# Nanobody design against the ZSCAN30 SCAN domain

The target was the SCAN box domain of human zinc finger and SCAN domain-containing protein 30. The site was a mostly helical surface, with hydrophobic side chains set among many glutamates.

Target sequence: RQKFRQFSYSDSTGPREALSRLRELCCQWLRPEVHSKEQILELLMLEQFLAILPEELQAWLREHRPENGEEAVTMLEELEKEL

Starting nanobody: EVQLLESGGGEVQPGGSLRLSCAASGFAISRHMTSWYRQAPGKQREWVSTISGSGRTFYAESVKGRFTISRDNAKNTLYLQMSSLRAEDTAVYYCAKANISRIRGEIRIEYYWGQGTLVTVKP

A model of the two together, with the target as the first chain:
Amino acid sequence: RQKFRQFSYSDSTGPREALSRLRELCCQWLRPEVHSKEQILELLMLEQFLAILPEELQAWLREHRPENGEEAVTMLEELEKEL
Amino acid sequence: EVQLLESGGGEVQPGGSLRLSCAASGFAISRHMTSWYRQAPGKQREWVSTISGSGRTFYAESVKGRFTISRDNAKNTLYLQMSSLRAEDTAVYYCAKANISRIRGEIRIEYYWGQGTLVTVKP
């Protein structure tokens, strides 16, 4: 996931290598041989949900490594909960 | 009014075990996430473990399988059972509660910290 997100075209020797590396990194992250289509969608949604958050919240959630979007939402709701 | 008081630190041999406690007041640990952090000399404070209000547990990779976070809701007390201790676990351990705050339109995470308890793993 981190390697897929952080991959840059400048890290490759050309477009064919860049695409090959992205395919490899995507499969390492999403693991289509293990995960169902629904599980892959959940991983994609989680990544986008984290990415749209303010930086400090994003960093906190990534440290705690939520497994899915519902878990991420629950963590945020607990952080905002009044005493 | 939120207070966190750690105890249970001490010296231990490599491979040994310790149990840390954190007495909480001013909030119910059954409703809020609480965490352990640690800070080794000369290093930044780092996250160790969190338990959610519902009891789900989370661990840093460096302590998975060796540390267990737990709590006693009736005593409002957080615990960290540490086993298979190593020299790199030597640190001041802090109990913490995090909250979101909005100051001047900025979203920040603010922490309530305890005073810390020292764990020393002898070489």

All structures and effects here were computed, with no experimental measurement. Numbering runs sequentially along each chain and follows no antibody scheme.

Initially, binder M33 lay against target W60, M75, E78 and L79, while CDR2 reached target E71 and CDR3 covered target L57. A script made each design from the template, meaning the best sequence up to that point. Every replacement was in the binder.

## Design 1: S52A, A98L

Combining S52A in CDR2 with A98L in CDR3 decreased predicted affinity. Binder S52 had only grazed target E78, and A98 had made slight contact with target W60 and L79. The new complex could not be modelled reliably, so its contacts offered no explanation. The starting nanobody remained the template.

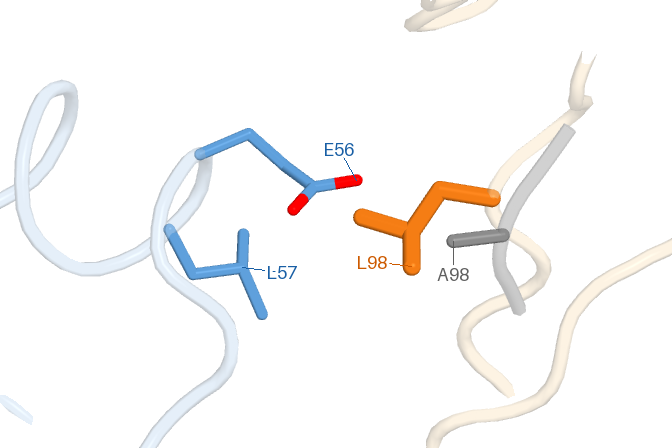
A98L near target E56 and L57 (blue), with the old side chain gray, the new one orange and the old binder overlaid on the new pose. In every panel, a dashed line is a polar contact in that particular model; the text counts only contacts that most of the models share.

## Design 2: G26Y, F58M, I100L, Y111R

With G26Y, F58M, I100L and Y111R, the design ranked far lower and was discarded. In the template, F58 in CDR2 rested on target E71 and M75. I100 in CDR3 met target L57, L79 and E80, with a backbone hydrogen bond to L79, whereas G26 and Y111 made only marginal contact. Disturbed packing was a possible cause, but no dependable pose emerged.

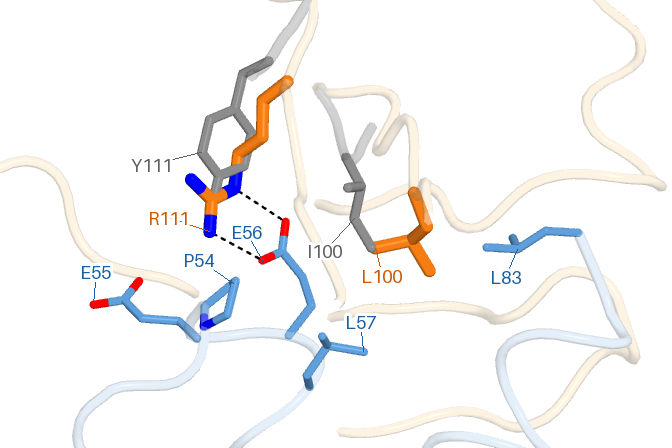
I100L and Y111R near target P54, E56, L57 and L83, with the old binder overlaid on the new pose.

## Design 3: R31D, R56K, F58R, I107F

R31D, R56K, F58R and I107F left predicted affinity about the same. In CDR2, K56 preserved the salt bridge to target E71, and R58 added its own while giving up target M75. Binder D31 kept a hydrogen bond to target K81 through its backbone, and F107 covered target P54 and L57 as isoleucine had. With much of the chemistry conserved, the tie was plausible, and the template stood.

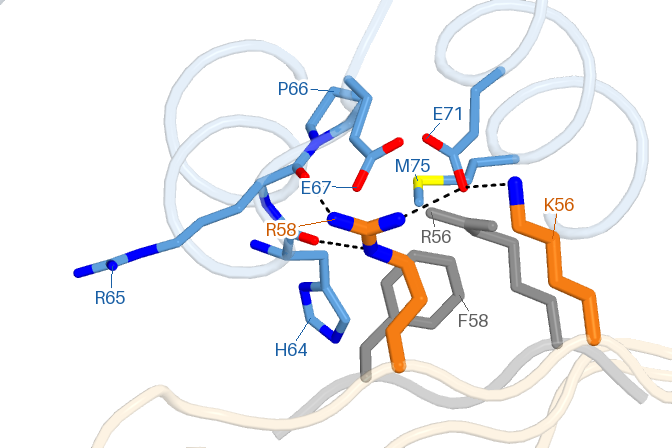
F58R and R56K beside target H64, R65, E71 and M75.

## Design 4: G53S, S101R

G53S and S101R were predicted to strengthen binding. In CDR2, S53 retained glycine's backbone hydrogen bond to target E78, and its hydroxyl added bonds to target E78 and K81. Binder N99 also gained a bond to the K81 backbone. Position 101 in CDR3 had no stable contact before or after, making serine the likelier contributor, though it was not tested alone. Both replacements entered the template.

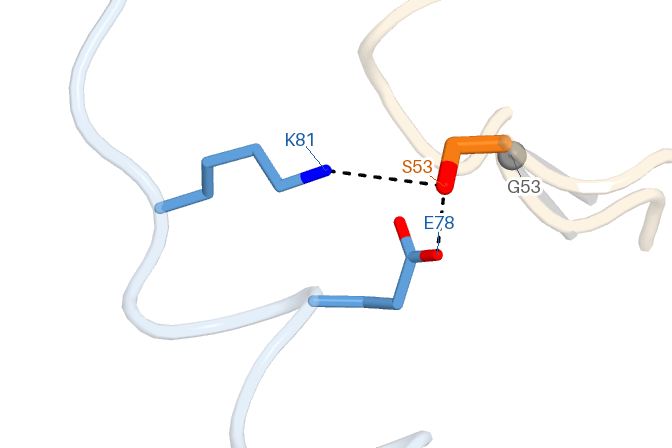
G53S beside target E78 and K81.

## Design 5: F58W, R108V

The design carrying F58W and R108V ranked level with the template. Binder W58 still covered target E71 and M75 and added a hydrogen bond to E71, but the shorter V108 in CDR3 hardly reached target E56. Binder T50 also lost target H64 as Y37 picked it up. Gains and losses may have cancelled, and neither replacement was adopted here.

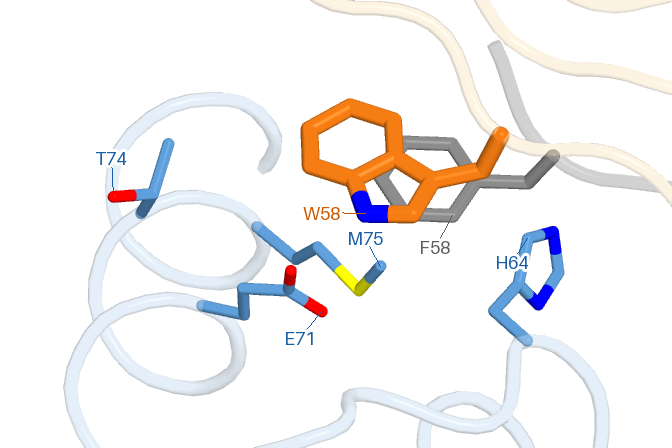
F58W among target H64, E71, T74 and M75.

## Design 6: S52N, A98N

S52N and A98N were expected to hurt binding badly. Binder N52 made fuller contact with target E78, while N98 sat at the edge of target W60 and L79. CDR1 lost packing against target K81 and L83. A polar amide may have been costly beside that hydrophobic pair, although the two asparagines were not tested separately. The template was unchanged.

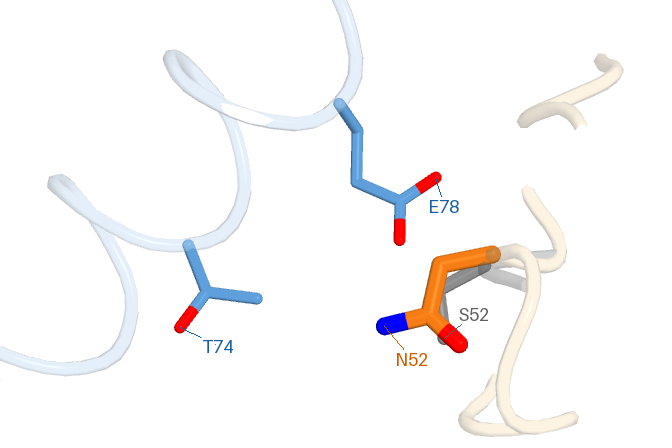
S52N near target T74 and E78.

## Design 7: R56I, A98L

Predicted affinity increased with R56I and A98L, and this became the template. Binder position 56 traded salt bridges with target E67 and E71 for packing against T74 and E78. Where alanine had scarcely reached target L79, binder L98 contacted W60, L79 and E82. The pose shifted, bringing binder H32 and M33 into hydrogen bonds with target E82 and taking V2 and F27 off target L83.

A98L had also been part of the lower-ranked design 1, so any benefit from its extra bulk probably depended on the surrounding sequence.

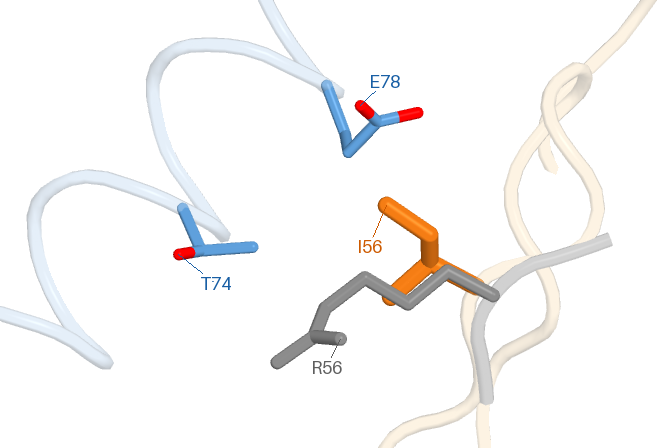
R56I beside target T74 and E78, with the old binder overlaid on the new pose.

## Design 8: H32R, F58W, I107K, I109H

Together, H32R, F58W, I107K and I109H were predicted to weaken binding. The nanobody adopted a different pose, with R32 lacking histidine's hydrogen bond to target E82 and W58 relocated to target A59 and W60. The CDR3 isoleucines had covered target E56, L57 and W60, but K107 found no lasting partner and H109 moved to target P54 and E80. Losing those hydrophobic anchors may have driven the rearrangement. Nothing was kept.

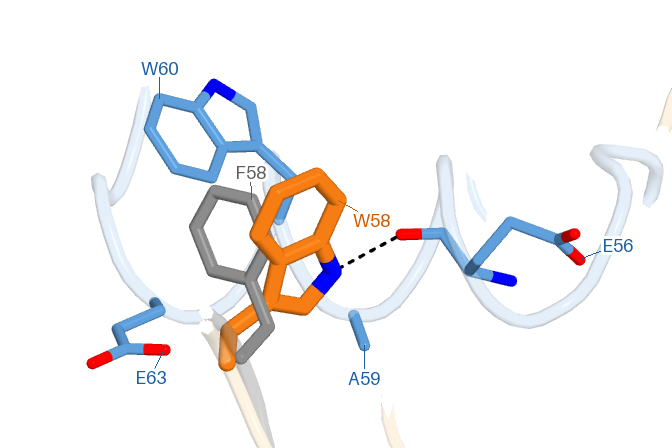
F58W near target E56, A59 and W60, with the old binder overlaid on the new pose.

## Design 9: S52A, R108V

S52A with R108V made no appreciable difference to predicted affinity. Binder A52 stayed against target E78 without serine's hydrogen bond, suggesting that the hydroxyl was dispensable. Position 108 merely brushed target E56 with either side chain. The template stayed as it was.

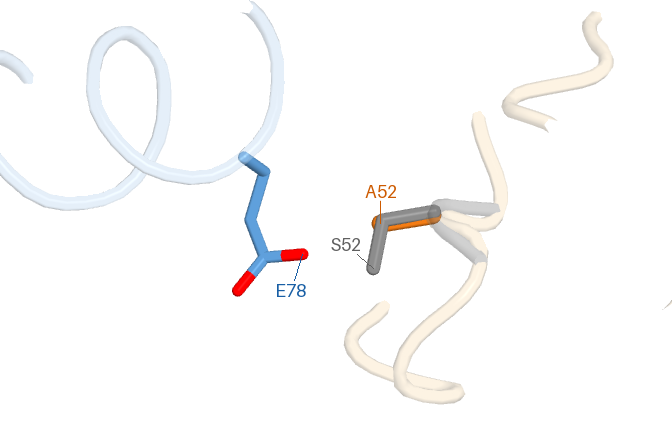
S52A next to target E78.

## Design 10: S30G, S52A, F58W, R108V

S30G, S52A, F58W and R108V were predicted to boost binding slightly, and all four joined the template. Binder W58 lay across target M75 and E78, where phenylalanine had met T74 and M75. Binder Y37 and T50 gained hydrogen bonds to target E63 and H64, respectively, although I56 and L98 lost some packing.

Only S30G and F58W distinguished this from design 9. Position 30 in CDR1 made no persistent contact, so the larger ring was the more obvious explanation, but it was not isolated and had brought no gain in design 5.

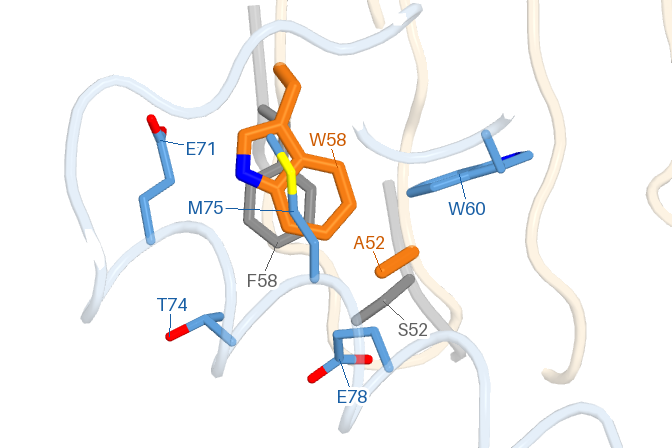
F58W and S52A near target W60, T74, M75 and E78.

## Design 11: S53D, W58I, R101I, I107K

Predicted affinity decreased sharply with S53D, W58I, R101I and I107K, which were all dropped. The pose was too uncertain to interpret. The replacements removed the ring covering target M75 and the isoleucine against target E56, L57 and L83, and put a negative charge at a position near target E78 and E82. Any of these could have contributed.

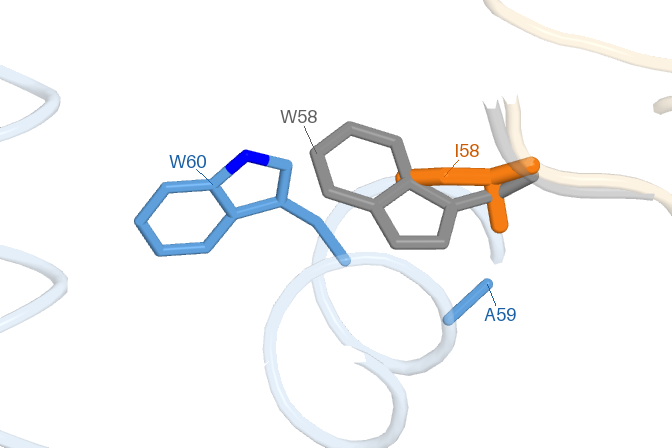
W58I near target A59 and W60, with the old binder overlaid on the new pose.

## Design 12: T50H, S54Y, R101F, V108R

This design, with T50H, S54Y, R101F and V108R, ranked lower. In CDR2, H50 kept the hydrogen bond to target H64 and added packing, while Y54 exchanged serine's bond to target E78 for contact with K81. Positions 101 and 108 stayed peripheral. Binder M33 lost target L79 and Y37 lost target E63, so the bulkier CDR2 may have unsettled its neighbours. The template was retained.

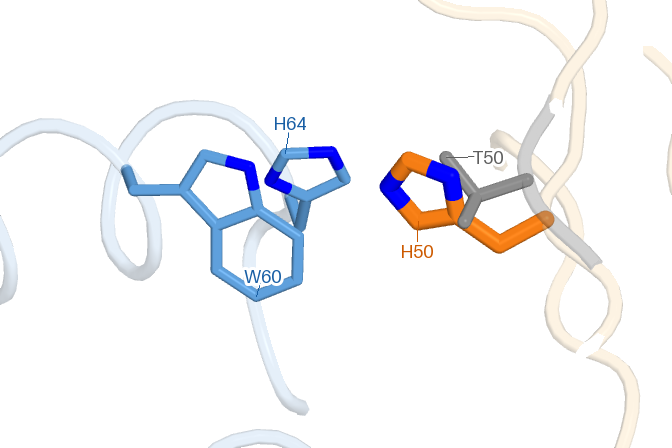
T50H beside target W60 and H64.

## Design 13: A28T, W58F, I100A, E110G

A28T, W58F, I100A and E110G were expected neither to help nor to hurt. Binder F58 supplied aromatic packing against target E71, T74 and M75, and positions 28 and 110 had no regular partners. A100 largely withdrew from target E82 and L83, suggesting that a large side chain there was not essential in this setting. None was carried forward.

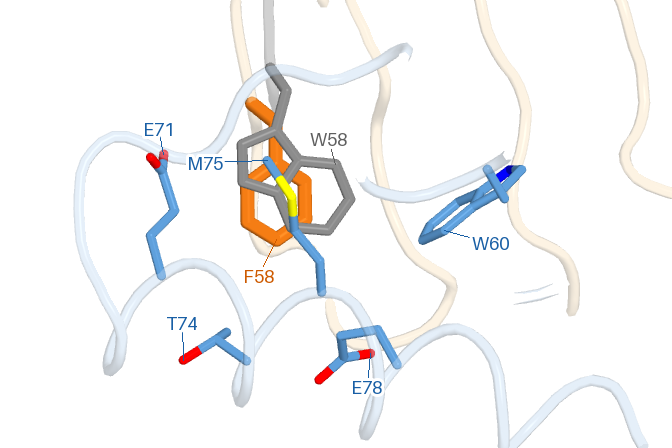
W58F among target E71, T74, M75 and E78.

## Design 14: S54H, W58L

S54H and W58L were predicted to diminish binding greatly. They removed the small hydroxyl group bonded to target E78 and the ring lying on target M75 and E78. Leucine may have been a poor substitute for a flat aromatic surface, but without a trustworthy pose or a single-replacement comparison, histidine could equally have been responsible. The template held.

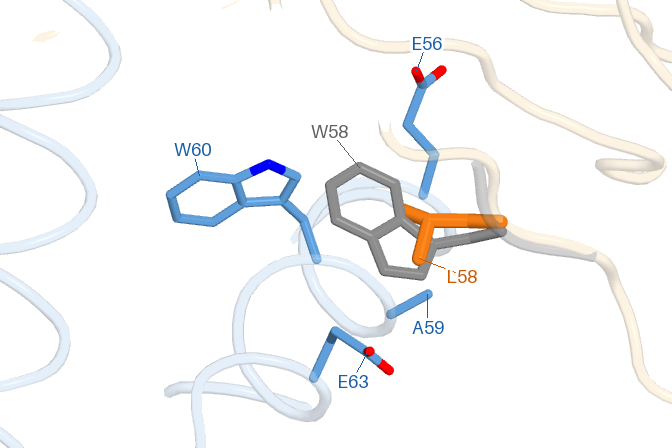
W58L near target E56, A59, W60 and E63, with the old binder overlaid on the new pose.

## Design 15: M33Y, I109Y

Introducing M33Y and I109Y gave a design that ranked much lower. Both original side chains had pressed against target W60, and in the resulting, different pose neither tyrosine did. Binder Y33 met target L57, L79 and L83, while Y109 met target P54, L57 and E80. Rigid rings perhaps could not fit where methionine and isoleucine had, and the pair was set aside.

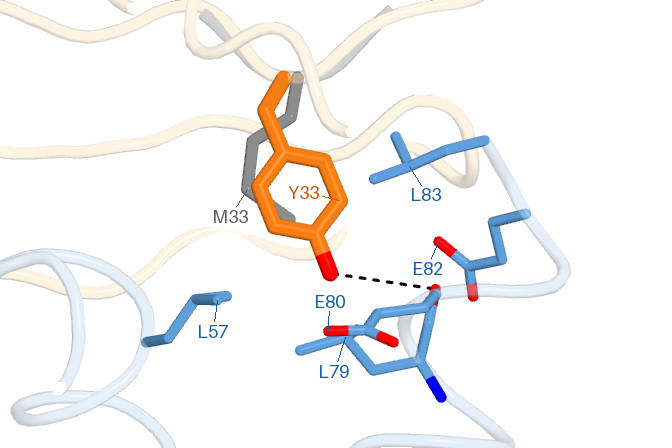
M33Y near target L57, L79 and L83, with the old binder overlaid on the new pose.

## Design 16: A28T, Y111H

Predicted affinity was essentially unchanged by A28T and Y111H. Position 28 in CDR1 still had no consistent contact, and H111 in CDR3 lost tyrosine's hydrogen bond to target W60. That bond apparently contributed little. The template was not replaced.

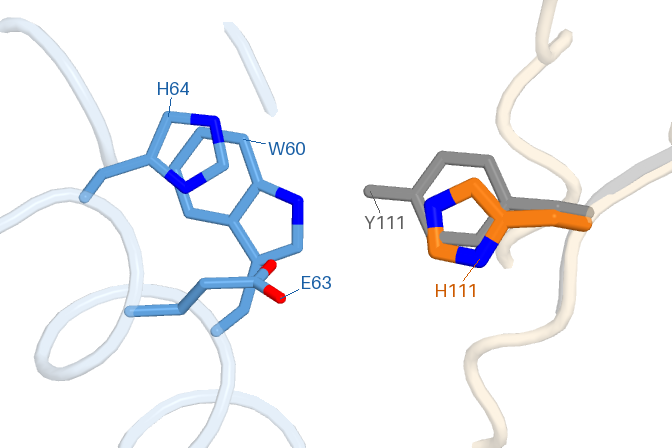
Y111H with target W60, E63 and H64.

## The best design and what the predictions favored

Design 10 was the best overall and ranked far higher than the start, although its predicted interface was only moderately confident. It carried S30G, S52A, G53S, R56I, F58W, A98L, S101R and R108V.

Final sequence: EVQLLESGGGEVQPGGSLRLSCAASGFAIGRHMTSWYRQAPGKQREWVSTIASSGITWYAESVKGRFTISRDNAKNTLYLQMSSLRAEDTAVYYCAKLNIRRIRGEIVIEYYWGQGTLVTVKP

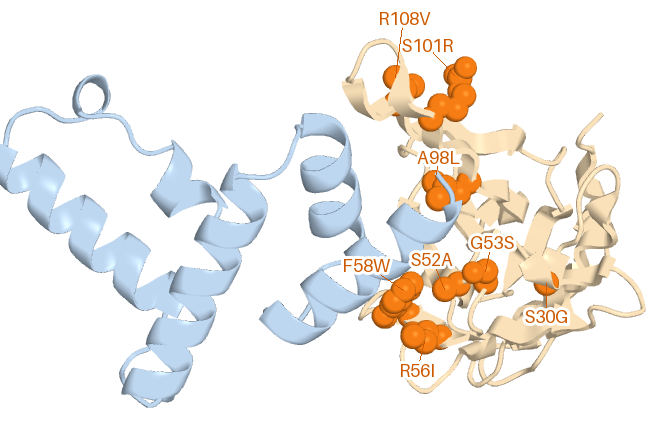
The final complex, with the target pale blue, the binder pale orange and side chains that differ from the start shown as orange spheres.

Despite the target's many glutamates, the predictions favored a largely hydrophobic binder surface. M33 covered target W60, E78, L79 and E82, with L98 also against E82, while I107 and I109 covered target E56 and L57. In the final pose, binder position 58 suited an aromatic ring over target M75, either tryptophan or phenylalanine.

Around that core, the predictions favored small CDR2 residues: threonine at 50 for target H64, and alanine or serine at 52 and serine at 53 and 54 near target E78. Framework Y37 and W47 added contacts with target E63 and H64. Binder positions 28, 108, 110 and 111 appeared tolerant.

The replacements to avoid, all inferred from combinations, were lysine at 107, rings at 33 and 109, aliphatic side chains at 58, bulk at 50 and 54, aspartate at 53, and asparagines at 52 and 98.